The target is a protein containing a transmembrane helix, from an unclassified member of the Caudoviricetes. Its site spans helices and connecting loops, with a hydrophobic patch beside several basic side chains.

Target sequence: MRTLVFITLLLNLTFQPHVVASTLTEDCKVRAETAKVLKMAYDKGLPKSQFLLVYQGSDEWNRSVRDIIHAIYRGDTDNVTASQLYDAVYSICLN

Starting antibody Fv: VH: QVQLKESGPGILQPSQTLSLTCSFSGFSLSNEDVVLSWIRQPSGKGLEWLAHILGNDDKYYNPSLKSRLKISKDTSNNQVFLKITSVDTADTATYYCVQLSDYYWGQGTSVTVSS VL: DIVLTQSPGSLAVSLGQRATISCRASESSSDLFGSVMHWYQQKPGQPPKLLIYRISNRASGIPDRFSGSGSRTDFTLTINPVEADDVATYYCQQQKFARLTFGAGTKLEIK

Modelled complex:
Amino acid sequence: MRTLVFITLLLNLTFQPHVVASTLTEDCKVRAETAKVLKMAYDKGLPKSQFLLVYQGSDEWNRSVRDIIHAIYRGDTDNVTASQLYDAVYSICLN
Amino acid sequence: QVQLKESGPGILQPSQTLSLTCSFSGFSLSNEDVVLSWIRQPSGKGLEWLAHILGNDDKYYNPSLKSRLKISKDTSNNQVFLKITSVDTADTATYYCVQLSDYYWGQGTSVTVSS
Amino acid sequence: DIVLTQSPGSLAVSLGQRATISCRASESSSDLFGSVMHWYQQKPGQPPKLLIYRISNRASGIPDRFSGSGSRTDFTLTINPVEADDVATYYCQQQKFARLTFGAGTKLEIK
Repeated sequence: MRTLVFITLLLNLTFQPHVVASTLTEDCKVRAETAKVLKMAYDKGLPKSQFLLVYQGSDEWNRSVRDIIHAIYRGDTDNVTASQLYDAVYSICLN
Repeated sequence: QVQLKESGPGILQPSQTLSLTCSFSGFSLSNEDVVLSWIRQPSGKGLEWLAHILGNDDKYYNPSLKSRLKISKDTSNNQVFLKITSVDTADTATYYCVQLSDYYWGQGTSVTVSS
Repeated sequence: DIVLTQSPGSLAVSLGQRATISCRASESSSDLFGSVMHWYQQKPGQPPKLLIYRISNRASGIPDRFSGSGSRTDFTLTINPVEADDVATYYCQQQKFARLTFGAGTKLEIK
């Protein structure tokens, strides 16, 4: 609970429902899974630009994913696991 | 409001270095989210990606051409450059500057490598 | 390396009818975050114009008669109904990380 609240405040992220998801719950799971996979990639030393190239576009989805990429790669998540980041993003998205 | 304009030599001879400039407005490469790319199209043929440069100065090249390509930028003057060394007639094409982030294409510049 | 195979190479369709253009990728681009497949229209003397991004999303200003679908390695651009202004060459384009690969194109003509 405290770790989740800290990650939420530190990341300062907001989301809008993703258009292609059939429910809010499904949309938030996709967003959280995306963040988890990006964190795992960062922990393995993969370069940021590879993911910036994938999430090009000015729509809300791509902007939100790039915000997550930037937060991860500037070190904001260095004290959390990929699973903890999943939970934080999922909670932010639902609320 | 995004505009991109390519410029180049028009015609050059084999073995020379092709130098291309993309001048743009309506966005800035100080934003690391922005990607600028070079894509070429030989007359009557398909499209071939050459290189990307990102606002953070990360660069990516088509592996089949990597040894001949150099991309660079001048952020303060809103310009991106591409050099292709040791050109031959296979490099004859229209060269496009592309703001990949939102898929804006320049009008292209025609380059002919004549023997 | 990704190879994109477009079919047919050329297509003649009567006005008001349906045109279907196929693109098959040798590899899925669904690494990490799903397929990254785009469709472009190019008229003579013009740069390519984005029609569909990320399989099925219409670009700004693109009318409803253009649609995209597909998954994994098999993708389709549908134009229904075909209008005279649709005479052009159509390219699929796949992205895998930094690498962009284009199909050879499909030329659409009015019958």

Every gain, loss and neutral effect described here is a computational estimate, as is every structure. Numbering runs sequentially along each chain. Binder residues are marked heavy or light, and unmarked residues belong to the target.

The first variant, heavy Y60A and D102N with light F33W and Q95F, is predicted to be very harmful. It has no reliable pose. It removes a heavy-chain ring from Ser49 and Leu53 and a light-chain amide from beside the Leu53 backbone, but no single change can be blamed.

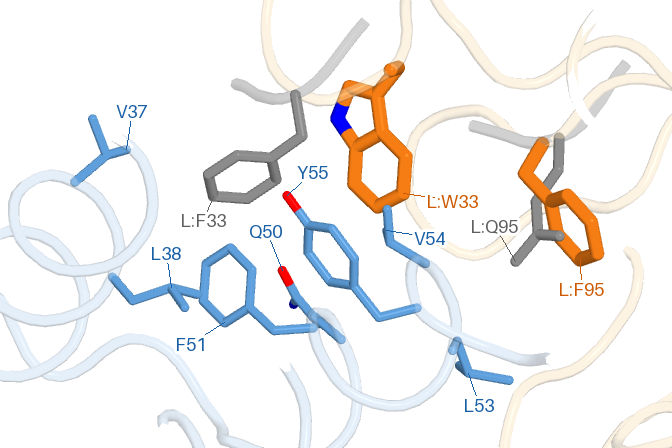
Light F33W and Q95F are laid onto the earlier pose near Val37, Phe51 and Leu53, with old side chains gray, new ones orange and target residues blue. Here and below, any dashes link polar atoms that lie close in one sampled model; the text goes by what most predictions agree on, which may be fewer bonds.

Combining heavy E32D, L54F and D102F with light Q95I is predicted to be harmful. The placement is again uncertain. Losing the hydrogen bonds from heavy Asp102 to Ser58 may contribute, since a phenyl ring cannot replace them.

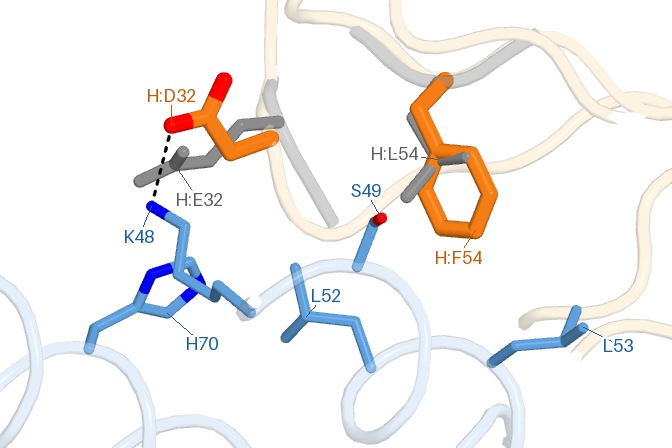
Heavy L54F and E32D are shown with Lys48, Ser49, Leu53 and His70.

Heavy H52W with D58T is predicted to be very harmful. Originally, heavy His52 rests against Leu53 and heavy Asp58 hydrogen-bonds to Ser49. Tryptophan may crowd this surface, though there is no dependable pose to check.

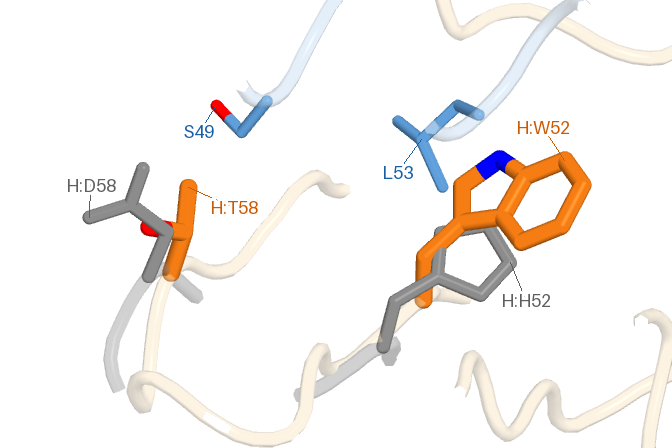
Heavy D58T and H52W appear with Ser49 and Leu53.

Light L32A, F33Y and F97T are predicted to be harmless, but bring no gain and are not kept. The pose shifts, and these positions give up packing against Leu38 and Gln50, while light Tyr33 still meets Val37 and Phe51. This hydrophobic edge seems tolerant.

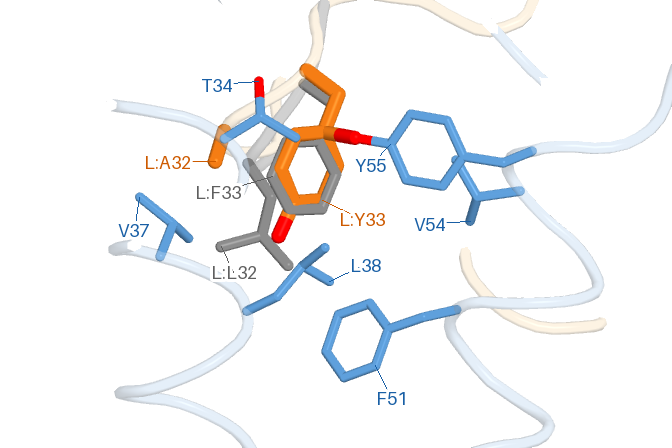
Light F33Y and L32A are shown with Val37, Leu38 and Phe51.

Pairing light G34E with Y53F is predicted to be helpful, and both enter the working design. In the framework, light Phe53 lies against Asp59, which the tyrosine only grazed. Light Glu34 finds no steady partner and light Arg54 loses its bond to the Val54 backbone, so the contacts explain little of the gain.

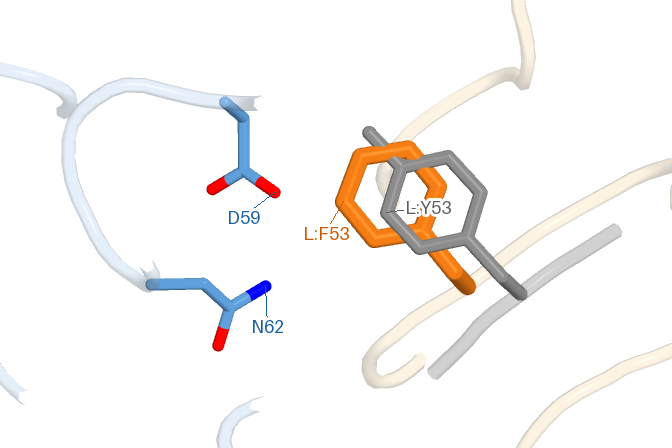
Light Y53F appears with Asp59 and Asn62.

Heavy D33W with light F33W is predicted to be harmful. Heavy Trp33 spreads over Leu52, Gln56, Gly57 and Arg66, but forfeits the aspartate's salt bridge to Arg66 and hydrogen bond to His70. Light Trp33 keeps only Phe51. Added packing may be a poor substitute for charge pairing here.

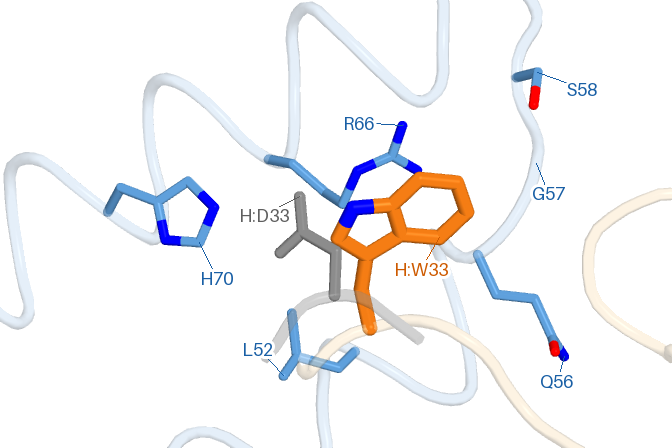
Heavy D33W is shown with Leu52, Gln56, Arg66 and His70.

The variant carrying heavy D33M and light F53L is predicted to be very harmful. No convincing complex forms in the model. It again removes the acid facing Arg66, along with the ring against Asp59, and either loss could matter.

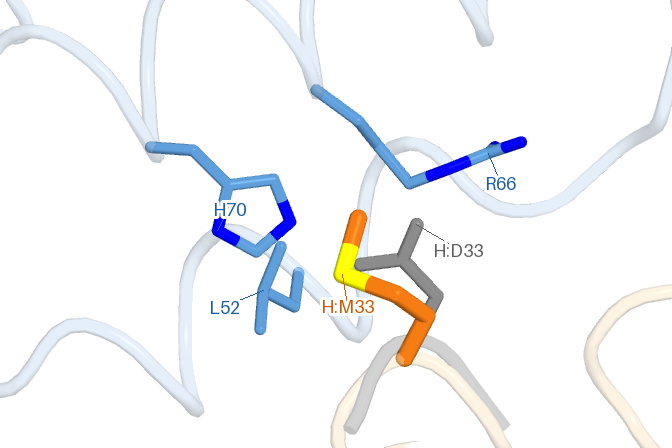
Heavy D33M is laid onto the earlier pose beside Leu52, Arg66 and His70.

Together, light F53Q and Q95V are predicted to be helpful and are carried forward. In CDR-L3, light Val95 trades a hydrogen bond to the Leu53 backbone for packing against Leu53 and Val54, while light Gln53 only brushes the target. A compact nonpolar side chain plausibly suits that aliphatic pair, although its effect is not isolated.

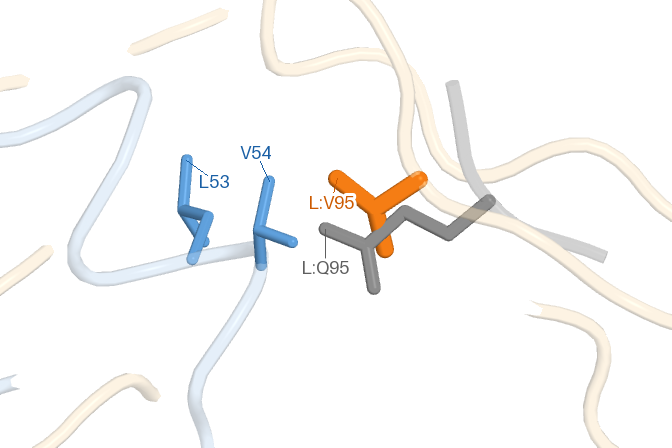
Light Q95V appears with Leu53 and Val54.

Heavy H52Y plus L100F is predicted to be harmful. Heavy Tyr52 stays on Leu53 and heavy Phe100 presses against Gln56, but heavy Leu54 and Tyr60 both lose Leu53. The larger rings may hold their neighbours off the helix.

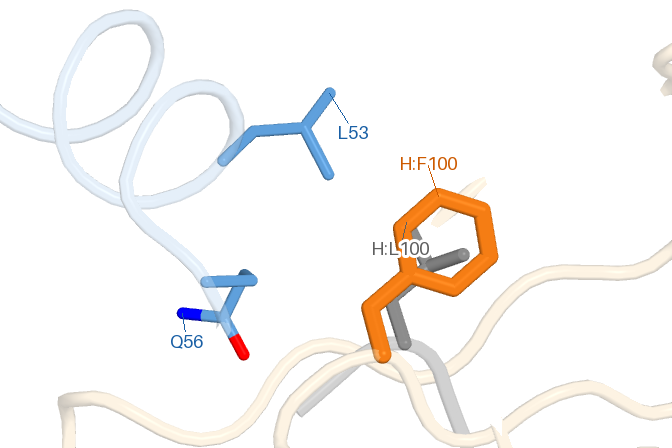
Heavy L100F is shown with Leu53 and Gln56.

Heavy D102E and Y103N with light Q53Y are predicted to be helpful and join the working design. In CDR-H3, heavy Glu102 forms salt bridges with Arg63 and Arg66, where the aspartate only bonded to Ser58. Heavy Asn103 hydrogen-bonds to Gln56, and light Tyr53 meets Asn62. The pose shifts, and heavy Glu32 also reaches Arg74. Fuller pairing with the basic surface probably contributes.

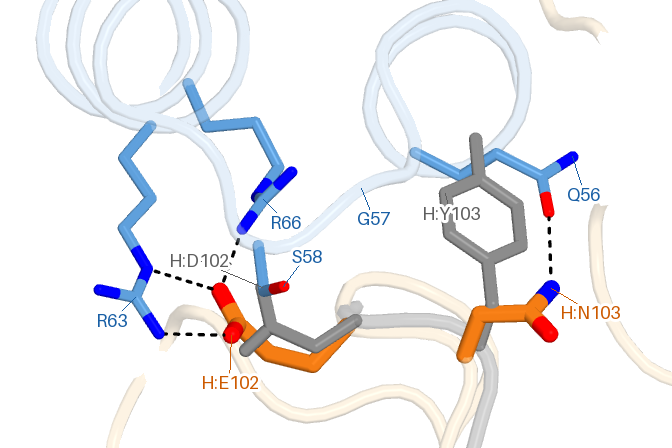
Heavy D102E and Y103N appear with Gln56, Ser58, Arg63 and Arg66, with the old binder laid onto the new pose.

Introducing heavy E32V with light Y53F and R54Y is predicted to be very harmful. The pose becomes unreliable. Valine cannot bridge Lys48 and Arg74 as heavy Glu32 does, and replacing light Arg54 may disturb its contacts with Val54, Tyr55 and Asn62.

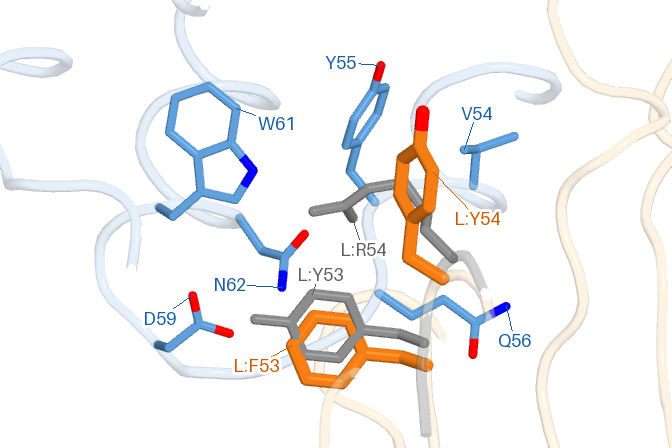
Light R54Y and Y53F are shown with Val54, Tyr55 and Asn62.

Heavy L54I with light D31G, L32G and L100S is predicted to be very harmful. The replaced leucines cover Ser49, Met40, Lys44 and Leu53. Lost packing and a more flexible CDR-L1 are possible causes, but no trustworthy pose remains.

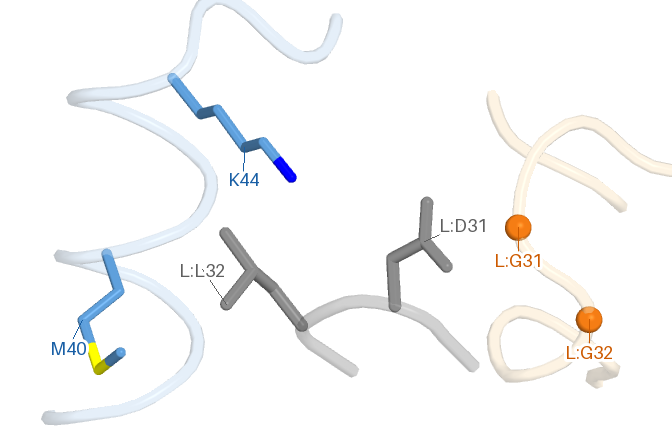
Light L32G and D31G are laid onto the earlier pose near Met40 and Lys44.

The combination of heavy L100Q with light F33R, Y53Q and K96N is predicted to be helpful and is kept. Light Gln53 replaces ring packing with hydrogen bonds to Asn62 and the Gln56 backbone. Heavy Gln100 stays on Leu53, and light Asn96 still only grazes Gln50. Light Arg33 abandons Val37, Leu46 and Phe51, so the new polar bonds may outweigh that packing.

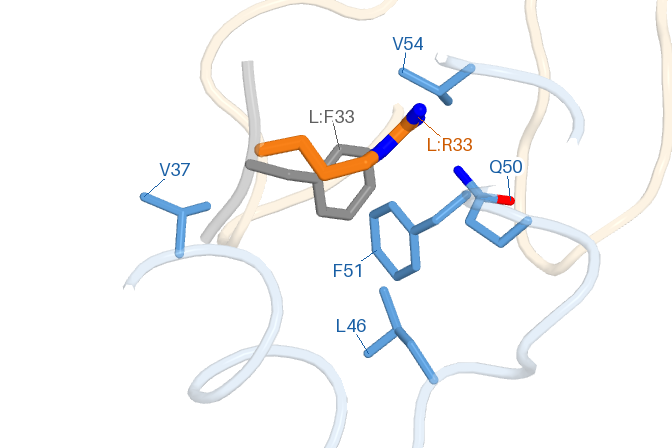
Light F33R appears with Val37, Leu46 and Phe51.

Heavy Q100L and E102D with light R33F and R99S are predicted to be very harmful. Light Phe33 regains Phe51 and heavy Leu100 moves to Gln56. In the shifted pose, however, heavy Asp102 lacks the bridges to Arg63 and Arg66, and heavy Glu32 loses Arg74. These lost charge pairs are the likeliest cost.

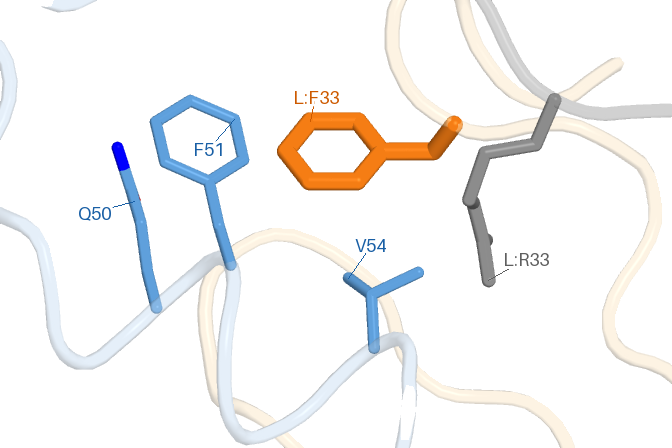
Light R33F is shown with Gln50, Phe51 and Val54, with the old binder laid onto the new pose.

Shortening two acids, heavy E32D and E102D, is predicted to be very harmful. Heavy Asp102 keeps its salt bridges this time, whereas heavy Asp32 holds Lys48 but loses Arg74 and His70. Charge is unchanged, which suggests that reach matters, particularly at heavy position 32.

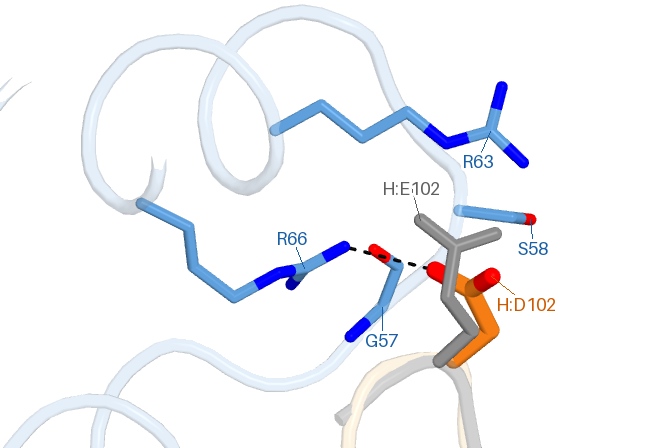
Heavy E102D appears with Ser58, Arg63 and Arg66.

Heavy E32T with Y104F is predicted to be harmful. Heavy Thr32 hydrogen-bonds to His70 and, through its backbone, to Lys48, but makes no salt bridge. Heavy Asp33 also loses Arg66 and sits near the like-charged Asp67. New packing of heavy Phe104 against Ser58 apparently cannot compensate.

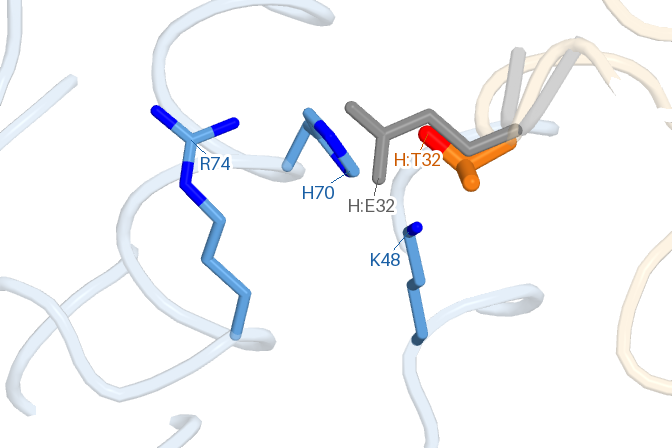
Heavy E32T is shown with Lys48, His70 and Arg74.

The best design overall carries heavy L100Q, D102E and Y103N with light F33R, G34E, Y53Q, Q95V and K96N. It is predicted to be far better than the start, and its interface is modelled with confidence.

Final sequence: VH: QVQLKESGPGILQPSQTLSLTCSFSGFSLSNEDVVLSWIRQPSGKGLEWLAHILGNDDKYYNPSLKSRLKISKDTSNNQVFLKITSVDTADTATYYCVQQSENYWGQGTSVTVSS VL: DIVLTQSPGSLAVSLGQRATISCRASESSSDLRESVMHWYQQKPGQPPKLLIQRISNRASGIPDRFSGSGSRTDFTLTINPVEADDVATYYCQQVNFARLTFGAGTKLEIK

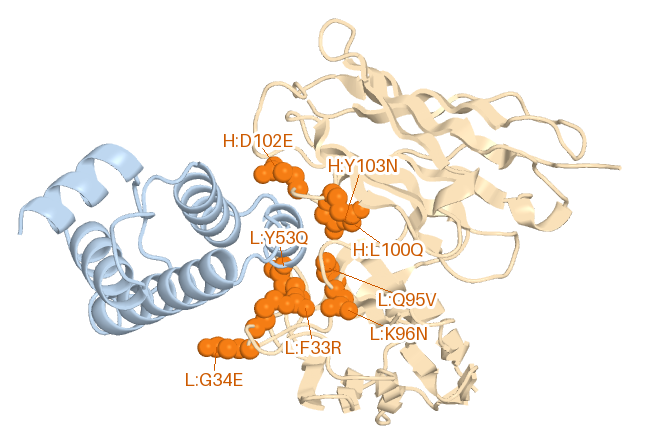
The final complex shows the target in pale blue and the binder in pale orange, with side chains changed from the start as orange spheres.

The predictions favor heavy-chain acids facing the target's basic surface: heavy Glu32 for Lys48 and Arg74, heavy Asp33 for Arg66 and His70, and heavy Glu102 for Arg63 and Arg66. Around Leu53 they favor modest aliphatic side chains, such as heavy Val35, light Val95 and light Leu100. Hydrogen-bond donors, light Gln53 and Arg54, suit Asn62 and the nearby backbone, while an aromatic at light position 33 appears dispensable.

The predictions argue against neutralizing those acids, shortening the two glutamates, putting larger rings at heavy position 52 or stripping several interface leucines at once. Because every variant combines changes, each of these preferences remains an inference.